# Recognition of a peptidylprolyl isomerase by an 80-residue minibinder

The surface covered by this binder is mostly helical. It combines a stretch of hydrophobic side chains, a rim of acidic and basic residues, and aromatic rings in and beside loops. It belongs to a peptidylprolyl isomerase from Alphaproteobacteria, and the sequence shown may be one domain of that protein.

Target: MPIFVNKTEISDDDVFKEMQFHPAPNREAARDEAAKALLVRELLRQEAIEKGFLEEDATEEAFDAGIMKLIQAEVTAPEATPDVCRHYYDQNIERFSAGEGAKMPLPFGEVEARIRDYLHTRSIRHGIQSYILDLAGRAKIAGFDLAAAL

Starting binder: MRKDDPAYERIYRKYKRALEPYIEQQKRKSGASSGSFSISPEQLRERLSRSPGLSFLARIFARDEGELEEIMRDILEEEQ

In silico complex, binder last:
């Protein structure tokens, strides 16, 4: 019943307390969502400790900072080039309306910086997901199938 | 641009579902049938902070505290 991430236990009580934040159509689905969230958190905690970004006895504030340092160090994406931003603009022209009822889209020059920021953020988020999957693949996980749940 | 991001939609729905019971409870506890009840984005963030798994996800997927506050405001506007 309990979940193990390497040598650390995520108890049934921990999962039960977390479930109140993961409403779902049934109890099993709520349990799976709660367990997944705690498991991902533990994977990143252990790696942050391993990489020296977090102490084993860290406070909750130090915990958040340590995880963010780990992600910043391990997940990178280059900024989108102007050509990539232009391609996005051309392929998604309808998203750049000046307002409801406007027939002309905003010019590329007015939205390029926003496109660049959006594409960079999207790439970082995809990288975070891939990084978590890599950590899960290298960890000894018992009592839960994280790969199926992601 | 943010609201066009599929990740924003997924985060918004997850947090809305998690916070709906709390929001409903606060509406009942106000005792004011006049509708003077209000919940602030800060109260929603504090509620989320009580969930180790969920508050952690908020931090790694939101770009900054401004984005998280925007999500909280959008949830509150939807509940109006």
């Amino acid at each position: 019943m309990p979940i193990f991430v390497n040598k650390t236990e995520i108890s049934d009580d921990d999962v039960f307390k977390e479930m109140q934040f993961h409403p779902a159509p049934n109890r099993e689905a709520a349990r799976d969502e709660a367990a997944k969230a705690l498991l991902v958190r533990e994977l990143l905690r252990q790696e942050a400790i391993e990489k020296g970004f977090l102490e084993e006895d860290a406070t909750e504030e130090a915990f958040d900072a340590g995880i963010m340092k780990l992600i910043q160090a391990e997940v990178t994406a280059p900024e989108a080039t102007p050509d990539v931003c232009r391609h996005y603009y051309d392929q998604n022209i309808e998203r750049f309306s000046a307002g409801e009822g406007a027939k002309m889209p905003l010019p590329f020059g007015e939205v390029e910086a926003r496109i660049r920021d959006y594409l960079h953020t999207r790439s970082i988020r995809h990288g975070i997901q891939s990084y978590i999957l890599d950590l899960a693949g290298r960890a000894k996980i018992a009592g839960f199938d994280l790969a199926a749940a992601l | 641009m943010r609201k066009d991001d599929p990740a924003y939609e997924r985060i918004y729905r997850k947090y809305k579902r998690a916070l709906e019971p709390y929001i409903e409870q606060q509406k009942r506890k106000s005792g004011a049938s006049s509708g003077s009840f209000s919940i602030s984005p800060e109260q929603l963030r504090e509620r989320l902070s009580r969930s180790p798994g969920l508050s952690f996800l908020a931090r790694i997927f939101a770009r900054d505290e401004g984005e998280l506050e925007e999500i909280m405001r959008d949830i509150l506007e939807e509940e109006q």

All structures and binding changes here are computed by a model that assesses predicted interfaces; none is measured. Each mutant is made from, and compared with, the best design so far, called the incumbent. Mutations are always in the binder, and residues of the target are identified as such.

## Around the target's Phe21 and Ile71

In the model's view, arginine 47 to tyrosine is a large gain for binding. The arginine, in helix 2, hydrogen-bonds to target Gln20 and lies against target Phe21. Tyrosine gives up the hydrogen bond but stays on Phe21, plausibly because one aromatic ring suits another. Binder Pro52, Leu57 and Phe61 also reach target Leu38, Val40 and Ile128, respectively, while binder Arg63 leaves target Thr121. This mutant becomes the incumbent.

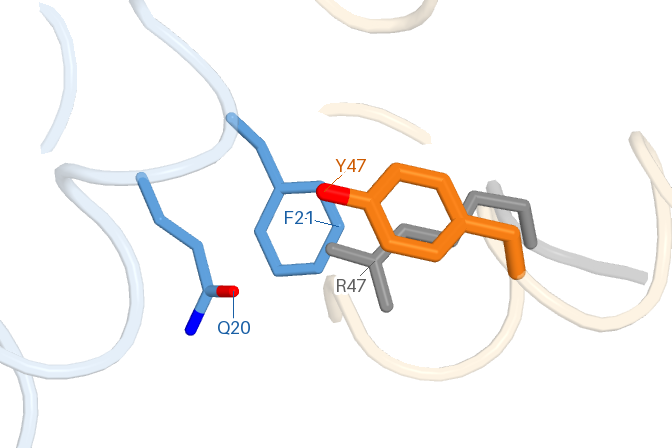
Arginine 47 to tyrosine beside target Gln20 and Phe21, with the old side chain gray, the new one orange and target residues blue. Throughout, dashed lines are the polar contacts of just the one model drawn; the text follows the consensus of the predictions, so the two can differ.

When arginine 2 to aspartate, lysine 3 to arginine and leucine 54 to histidine are introduced together, the predicted complex is much weaker. Asp2 forms a new salt bridge with target Arg95, and position 3 still has no lasting contact. His54, in helix 3, keeps the leucine's packing on target Phe21 and His22, but the backbone hydrogen bond to target Glu18 gives way to one with the Phe21 backbone. Binder Met1, Leu57 and Phe61 lose packing. No single mutation can be blamed, and the set is discarded.

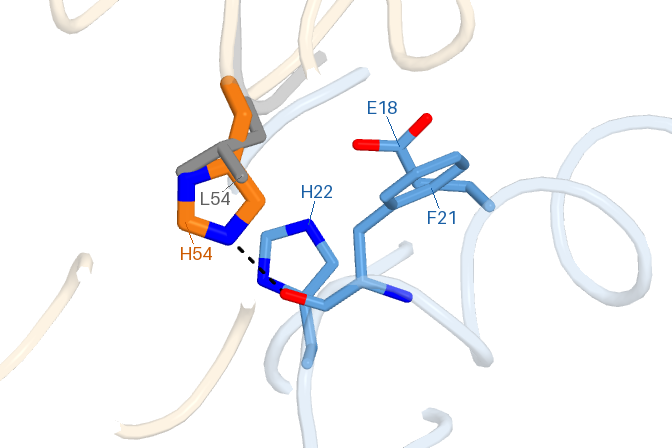
Leucine 54 to histidine, with target Glu18, Phe21 and His22.

Isoleucine 60 to aspartate is expected to weaken the complex greatly. The isoleucine, in helix 3, rests on target Ile71, and the mutant has no reliably modelled binding mode. A likely reason is the cost of stripping water from a carboxylate to place it among hydrocarbon side chains. Ile60 stays.

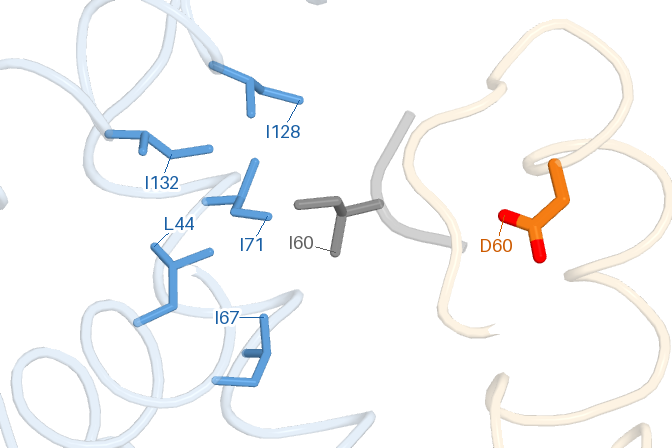
Isoleucine 60 to aspartate, overlaid on the earlier pose near target Leu44, Ile67, Ile71, Ile128 and Ile132.

Next to the incumbent, the mutant combining isoleucine 11 to methionine, tyrosine 15 to phenylalanine and leucine 54 to histidine is predicted to bind better. Positions 11 and 15, in helix 1, have no persistent target contact before or after. His54 packs on target Phe21 and His22 without the former bond to target Glu18. Binder Met1 gains target Tyr88 and Arg114, and binder Asp4 pairs with target Arg95, although binder Ala18, Pro52 and Phe56 lose some packing. Credit cannot be divided, but His54 is evidently acceptable in this company. All three mutations enter the new incumbent.

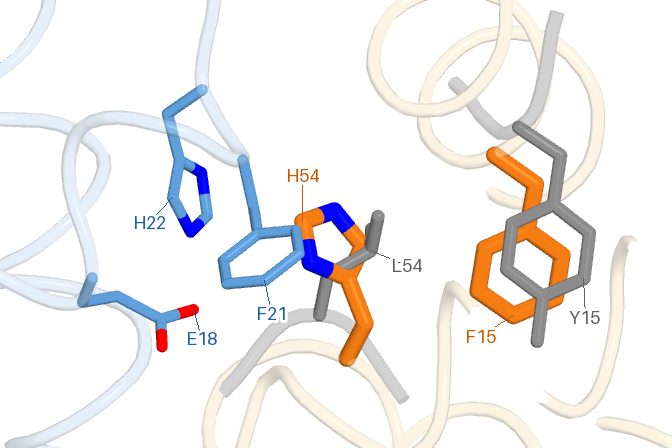
Leucine 54 to histidine and tyrosine 15 to phenylalanine, with target Glu18, Phe21 and His22.

## The charged rim and the binder's amino-terminal end

By the model's reckoning, arginine 2 to aspartate, arginine 59 to lysine and arginine 63 to lysine together make little difference to binding. Position 2 only grazes target Tyr118 in either form. Lys59 still touches target Asp64 but loses the salt bridge to it and the packing on target Met68. Lys63 keeps target Thr121 and loses the bridge to target Asp117. These ion pairs appear dispensable here, perhaps because water competes for them. The incumbent stands.

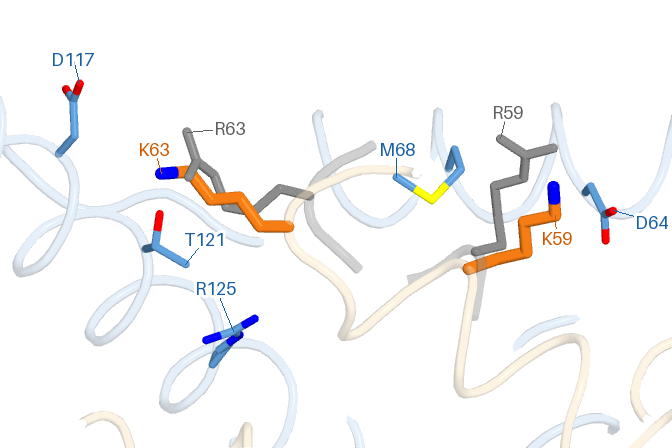
Arginines 59 and 63 to lysine, with target Asp64, Met68, Asp117, Thr121 and Arg125.

When tyrosine 8 to glutamine, alanine 18 to phenylalanine and isoleucine 60 to tyrosine are combined, the computed complex is far weaker. In the incumbent, Tyr8 lies on target Arg125, Ala18 skims target Phe21 and Pro23, and Ile60 meets target Ile71. The mutant cannot be placed with confidence. Crowding by either new ring is possible, but the effects are not separated and none of the mutations is kept.

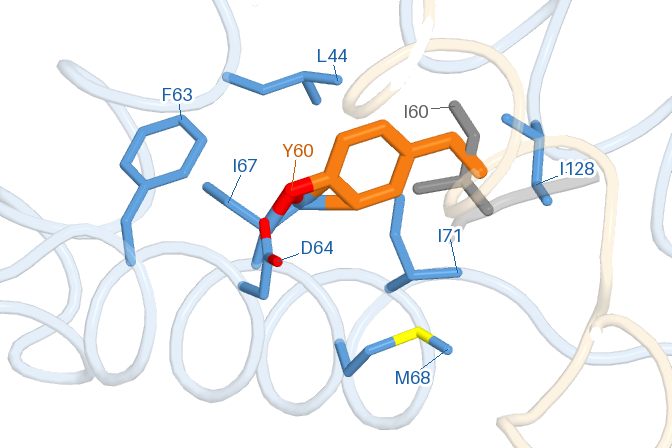
Isoleucine 60 to tyrosine among target Leu44, Phe63, Asp64, Ile67, Met68, Ile71 and Ile128.

Methionine 1 to isoleucine is expected to weaken the complex substantially. From the terminal loop, methionine touches target Tyr88, Phe96, Arg114 and Tyr118; isoleucine retains only Phe96 and Tyr118. Nearby, binder Asp4, Asp5 and Ala7 lose contacts with target Arg95, Arg122 and Arg125, respectively. A long, flexible side chain probably fits among these rings better than a short, branched one, helping to seat the whole terminus. Met1 remains.

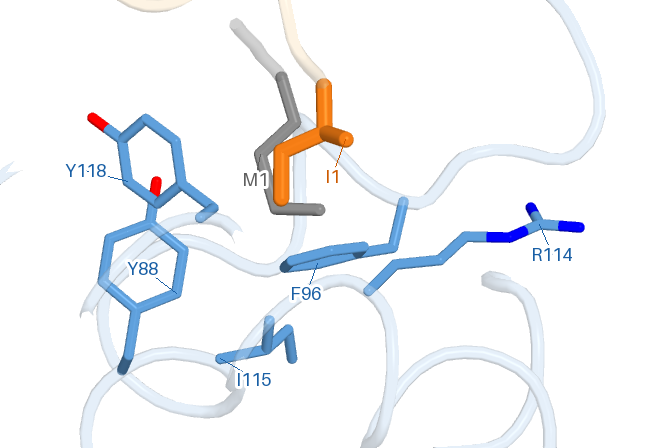
Methionine 1 to isoleucine, with target Tyr88, Phe96, Arg114, Ile115 and Tyr118.

## Helix 3 of the binder and its flanks

Compared with the incumbent, the proline 52 to methionine mutant is predicted to bind far worse. Proline opens helix 3 and sits against target Arg41; with methionine, no dependable pose emerges. Proline's compact ring restricts the backbone and often suits the start of a helix, so both fit and local shape may suffer. The proline is retained.

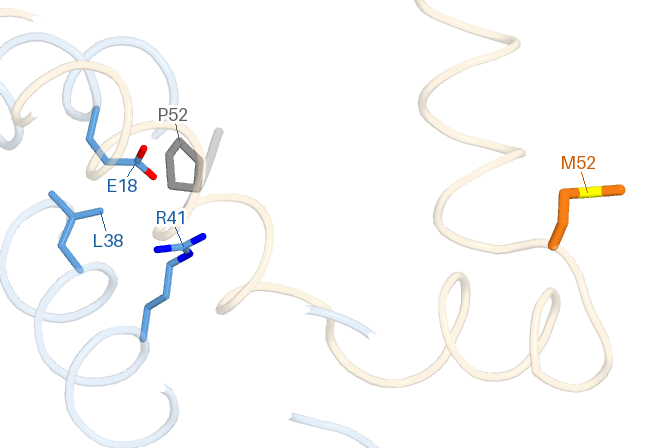
Proline 52 to methionine, overlaid on the earlier pose beside target Glu18, Leu38 and Arg41.

As modelled, alanine 18 to threonine, tyrosine 47 to glutamine and glycine 53 to asparagine add up to a large loss for binding. The mutant's placement is uncertain. It removes the tyrosine ring from target Phe21, enlarges the alanine beside that same residue, and adds a side chain where the glycine backbone hydrogen-bonds to target Glu18. Any of these could matter, and all are dropped.

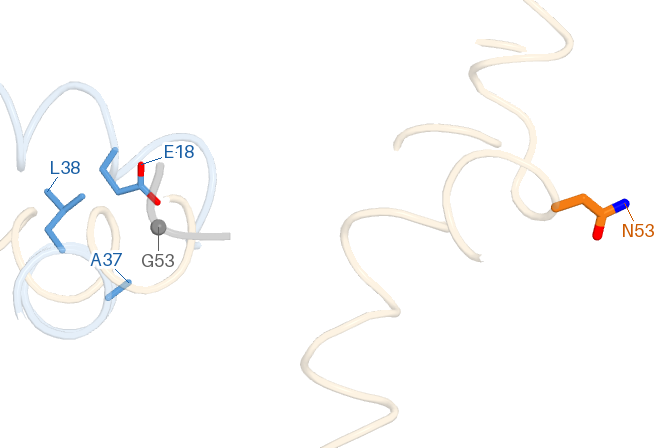
Glycine 53 to asparagine, overlaid on the earlier pose near target Glu18, Ala37 and Leu38.

When arginine 63 to lysine is introduced alone, the predicted complex is essentially no different. This residue lies in the loop after helix 3. Here lysine preserves the salt bridge to target Asp117 and gives up target Thr121, the reverse of its behavior in the earlier combination. Either long, basic side chain seems to serve, and the incumbent keeps arginine.

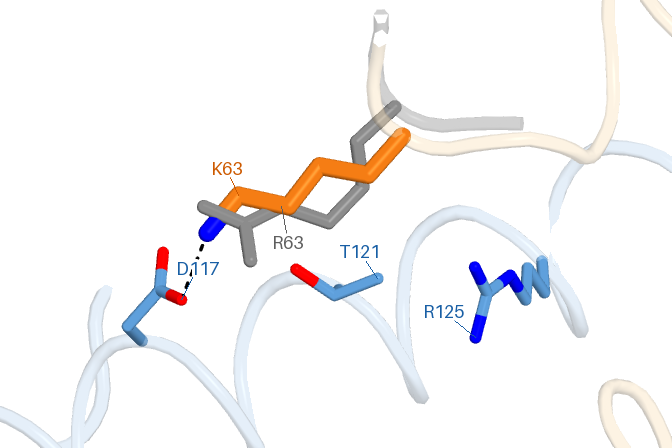
Arginine 63 to lysine, with target Asp117, Thr121 and Arg125.

Alanine 18 to leucine is expected to weaken the complex severely. The alanine, in helix 1, only brushes target Phe21 and Pro23, yet the leucine mutant finds no convincing binding mode. Light contact need not mean spare room: a size limit would fit this result and the earlier combinations containing phenylalanine or threonine. Ala18 stays.

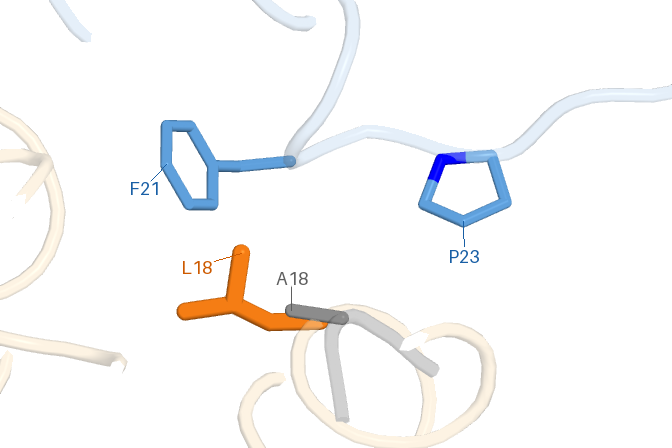
Alanine 18 to leucine, overlaid on the earlier pose beside target Phe21 and Pro23.

Against the incumbent, the arginine 63 to valine mutant is predicted to bind much worse. Arginine reaches target Asp117 and Thr121, whereas the mutant has no trustworthy pose. Since lysine is tolerated even without the salt bridge, that bond alone is an unlikely explanation. Valine also removes length and positive charge, and its branching may strain the loop. It is not adopted.

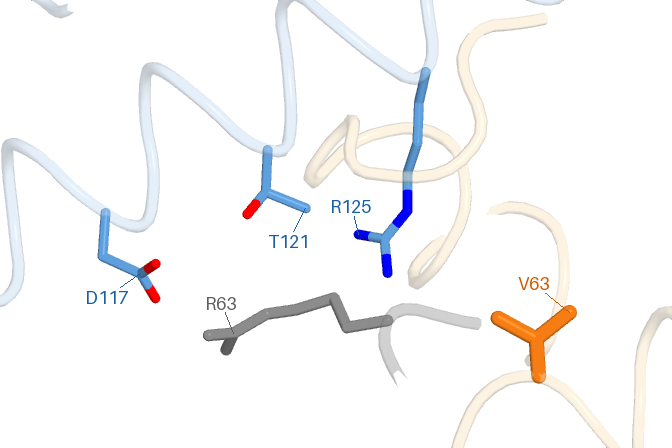
Arginine 63 to valine, overlaid on the earlier pose with target Asp117, Thr121 and Arg125.

In the model's estimate, arginine 50 to leucine, glycine 53 to asparagine and phenylalanine 61 to tyrosine together are a major loss for binding. The binder adopts a different pose. Position 50 leaves target Phe21, and position 53 trades its backbone bond to target Glu18 for packing on target Met68. Phe61 packs on target Arg125 and Ile128 and bonds to Arg125 through its backbone, while Tyr61 lies on target Arg41 instead. Asn53 recurs from another unfavorable combination, which is suggestive but does not isolate it. The incumbent holds.

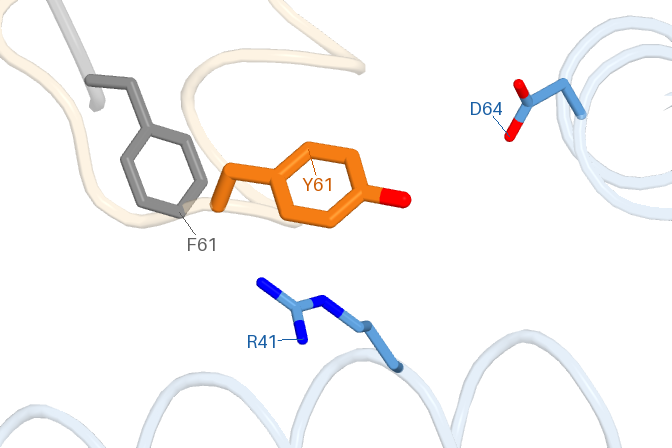
Phenylalanine 61 to tyrosine, with the old binder overlaid on the new pose near target Arg41 and Asp64.

When proline 52 to leucine is introduced, the computed complex is far weaker. No credible arrangement replaces the one with proline against target Arg41. Leucine and methionine give the same result, suggesting that this position needs proline's shape or rigidity more than hydrophobic bulk. Pro52 is kept.

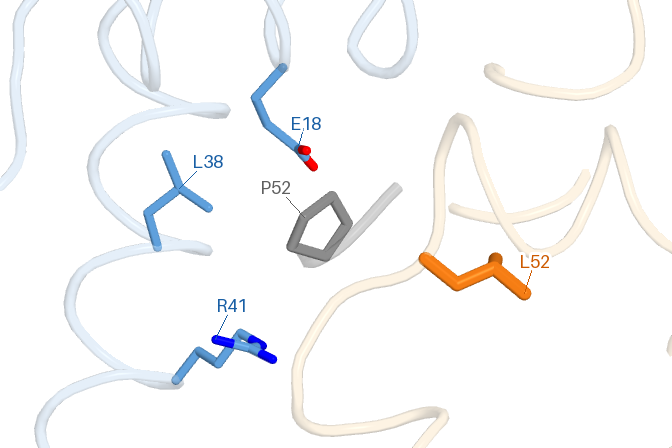
Proline 52 to leucine, overlaid on the earlier pose beside target Glu18, Leu38 and Arg41.

## Along helices 1 and 2 of the binder

Tyrosine 8 to glycine is expected to leave the complex about as strong. Packing on target Arg125 dwindles to a slight touch, and binder Met1 loses target Tyr88 and Arg114. Meanwhile binder Asp4 gains hydrogen bonds to target Tyr118 and Arg122 and a salt bridge with the latter. These may compensate, which would explain why a similar loss at Met1 is tolerated here but not with isoleucine. The incumbent is unchanged.

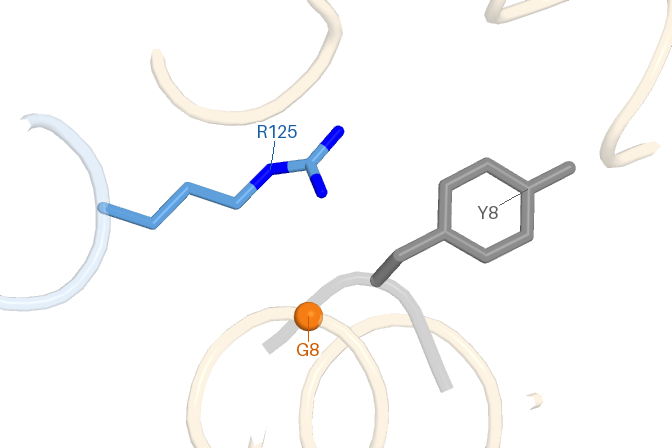
Tyrosine 8 to glycine, with target Arg125.

Next to the incumbent, the arginine 17 to lysine mutant is predicted to bind about equally well. Both side chains lie against target Pro23, presumably through their hydrocarbon stems. Binder Lys14 loses its hydrogen bond to target His22 at no apparent cost. Arg17 remains.

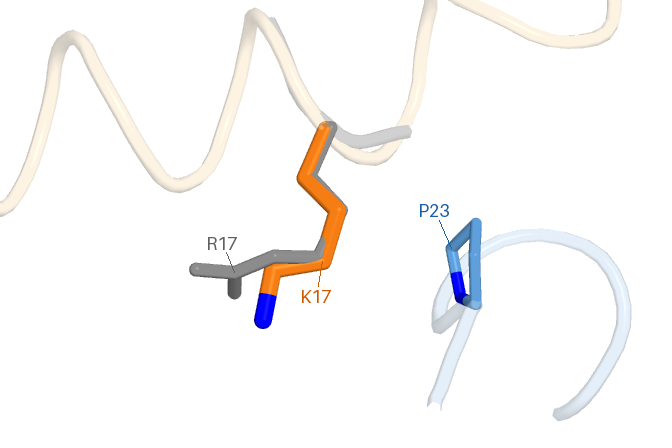
Arginine 17 to lysine, with target Pro23.

As the model sees it, arginine 50 to lysine is neutral for binding. Either residue extends from helix 2 onto target Phe21, so the contact does not seem to require arginine's guanidinium group. The mutation is not carried forward.

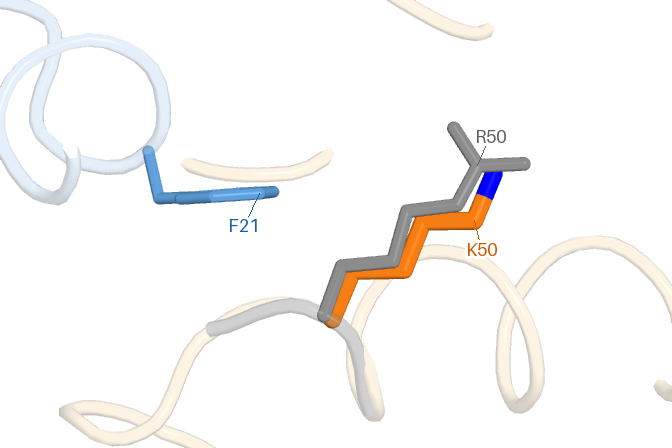
Arginine 50 to lysine, with target Phe21.

When tyrosine 47 to tryptophan is introduced, the predicted complex is much weaker. Tyrosine packs on target Phe21, but the tryptophan mutant has no well-defined placement. Aromatic character is apparently not enough, and the fused rings may be too broad for this spot. Tyr47 stays.

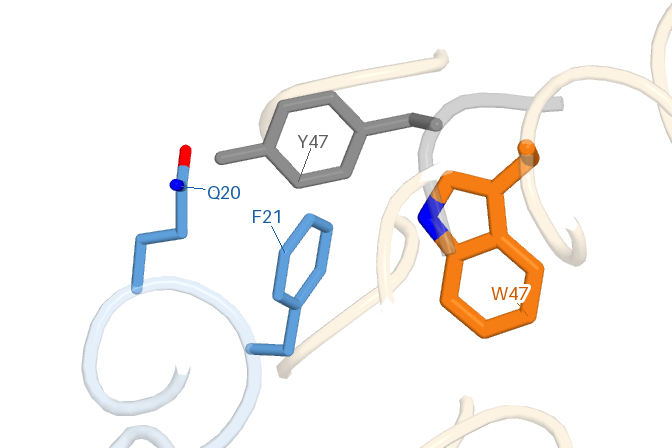
Tyrosine 47 to tryptophan, with target Gln20 and Phe21.

Together, methionine 1 to tryptophan, aspartate 5 to leucine and tyrosine 8 to tryptophan are expected to weaken the complex greatly. No reliable pose is found. Bulky rings replace Met1 among the target's aromatic residues and Tyr8 on target Arg125. Leucine also removes the charge of Asp5, which bridges to Arg125 and touches target Arg122. Crowding and lost charge pairing are both plausible, and the set is discarded.

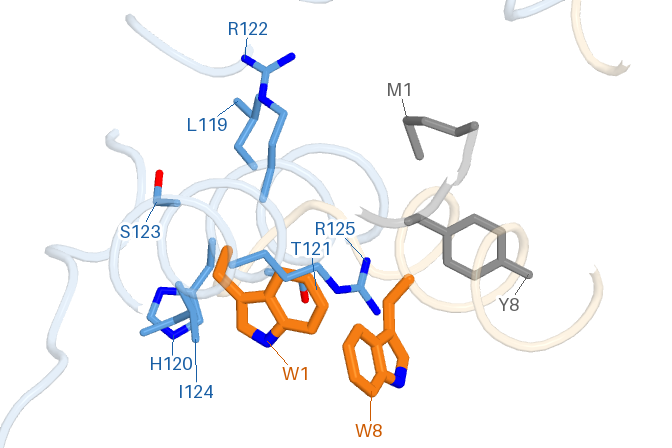
Methionine 1 and tyrosine 8 to tryptophan, overlaid on the earlier pose beside target Leu119 through Arg125.

## What the target asks of a binder

The best design carries isoleucine 11 to methionine, tyrosine 15 to phenylalanine, arginine 47 to tyrosine and leucine 54 to histidine. Its interface is modelled with confidence, and it is predicted to bind far better than the starting binder.

Final binder: MRKDDPAYERMYRKFKRALEPYIEQQKRKSGASSGSFSISPEQLREYLSRSPGHSFLARIFARDEGELEEIMRDILEEEQ

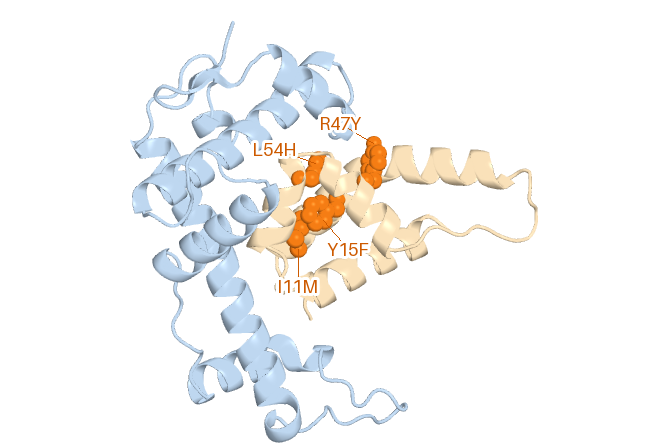
The whole final complex, with the target pale blue, the binder pale orange and side chains that differ from the start as orange spheres.

Around target Phe21, the predictions favor tyrosine at binder position 47, a small alanine at 18 and arginine or lysine at 50. Histidine at 54 is supported only together with Met11 and Phe15.

In helix 3 they favor proline at 52 and a hydrophobic isoleucine at 60. Gly53 and Phe61 are prudent to keep, though neither is changed alone. Phe56, never mutated, lies against target Val40, Arg41, Leu44 and Phe63. At the amino terminus, the predictions favor flexible methionine among the target's aromatic rings. Arginine and lysine appear interchangeable at 17, 59 and 63, and the ring at 8 is dispensable.

The predictions argue against aspartate at 60, short branched residues at 1 and 63, and added bulk at 18 and 52 or beyond tyrosine at 47. Overall, they favor side chains closely matched in size and shape at the packed sites, with long, basic ones along the rim.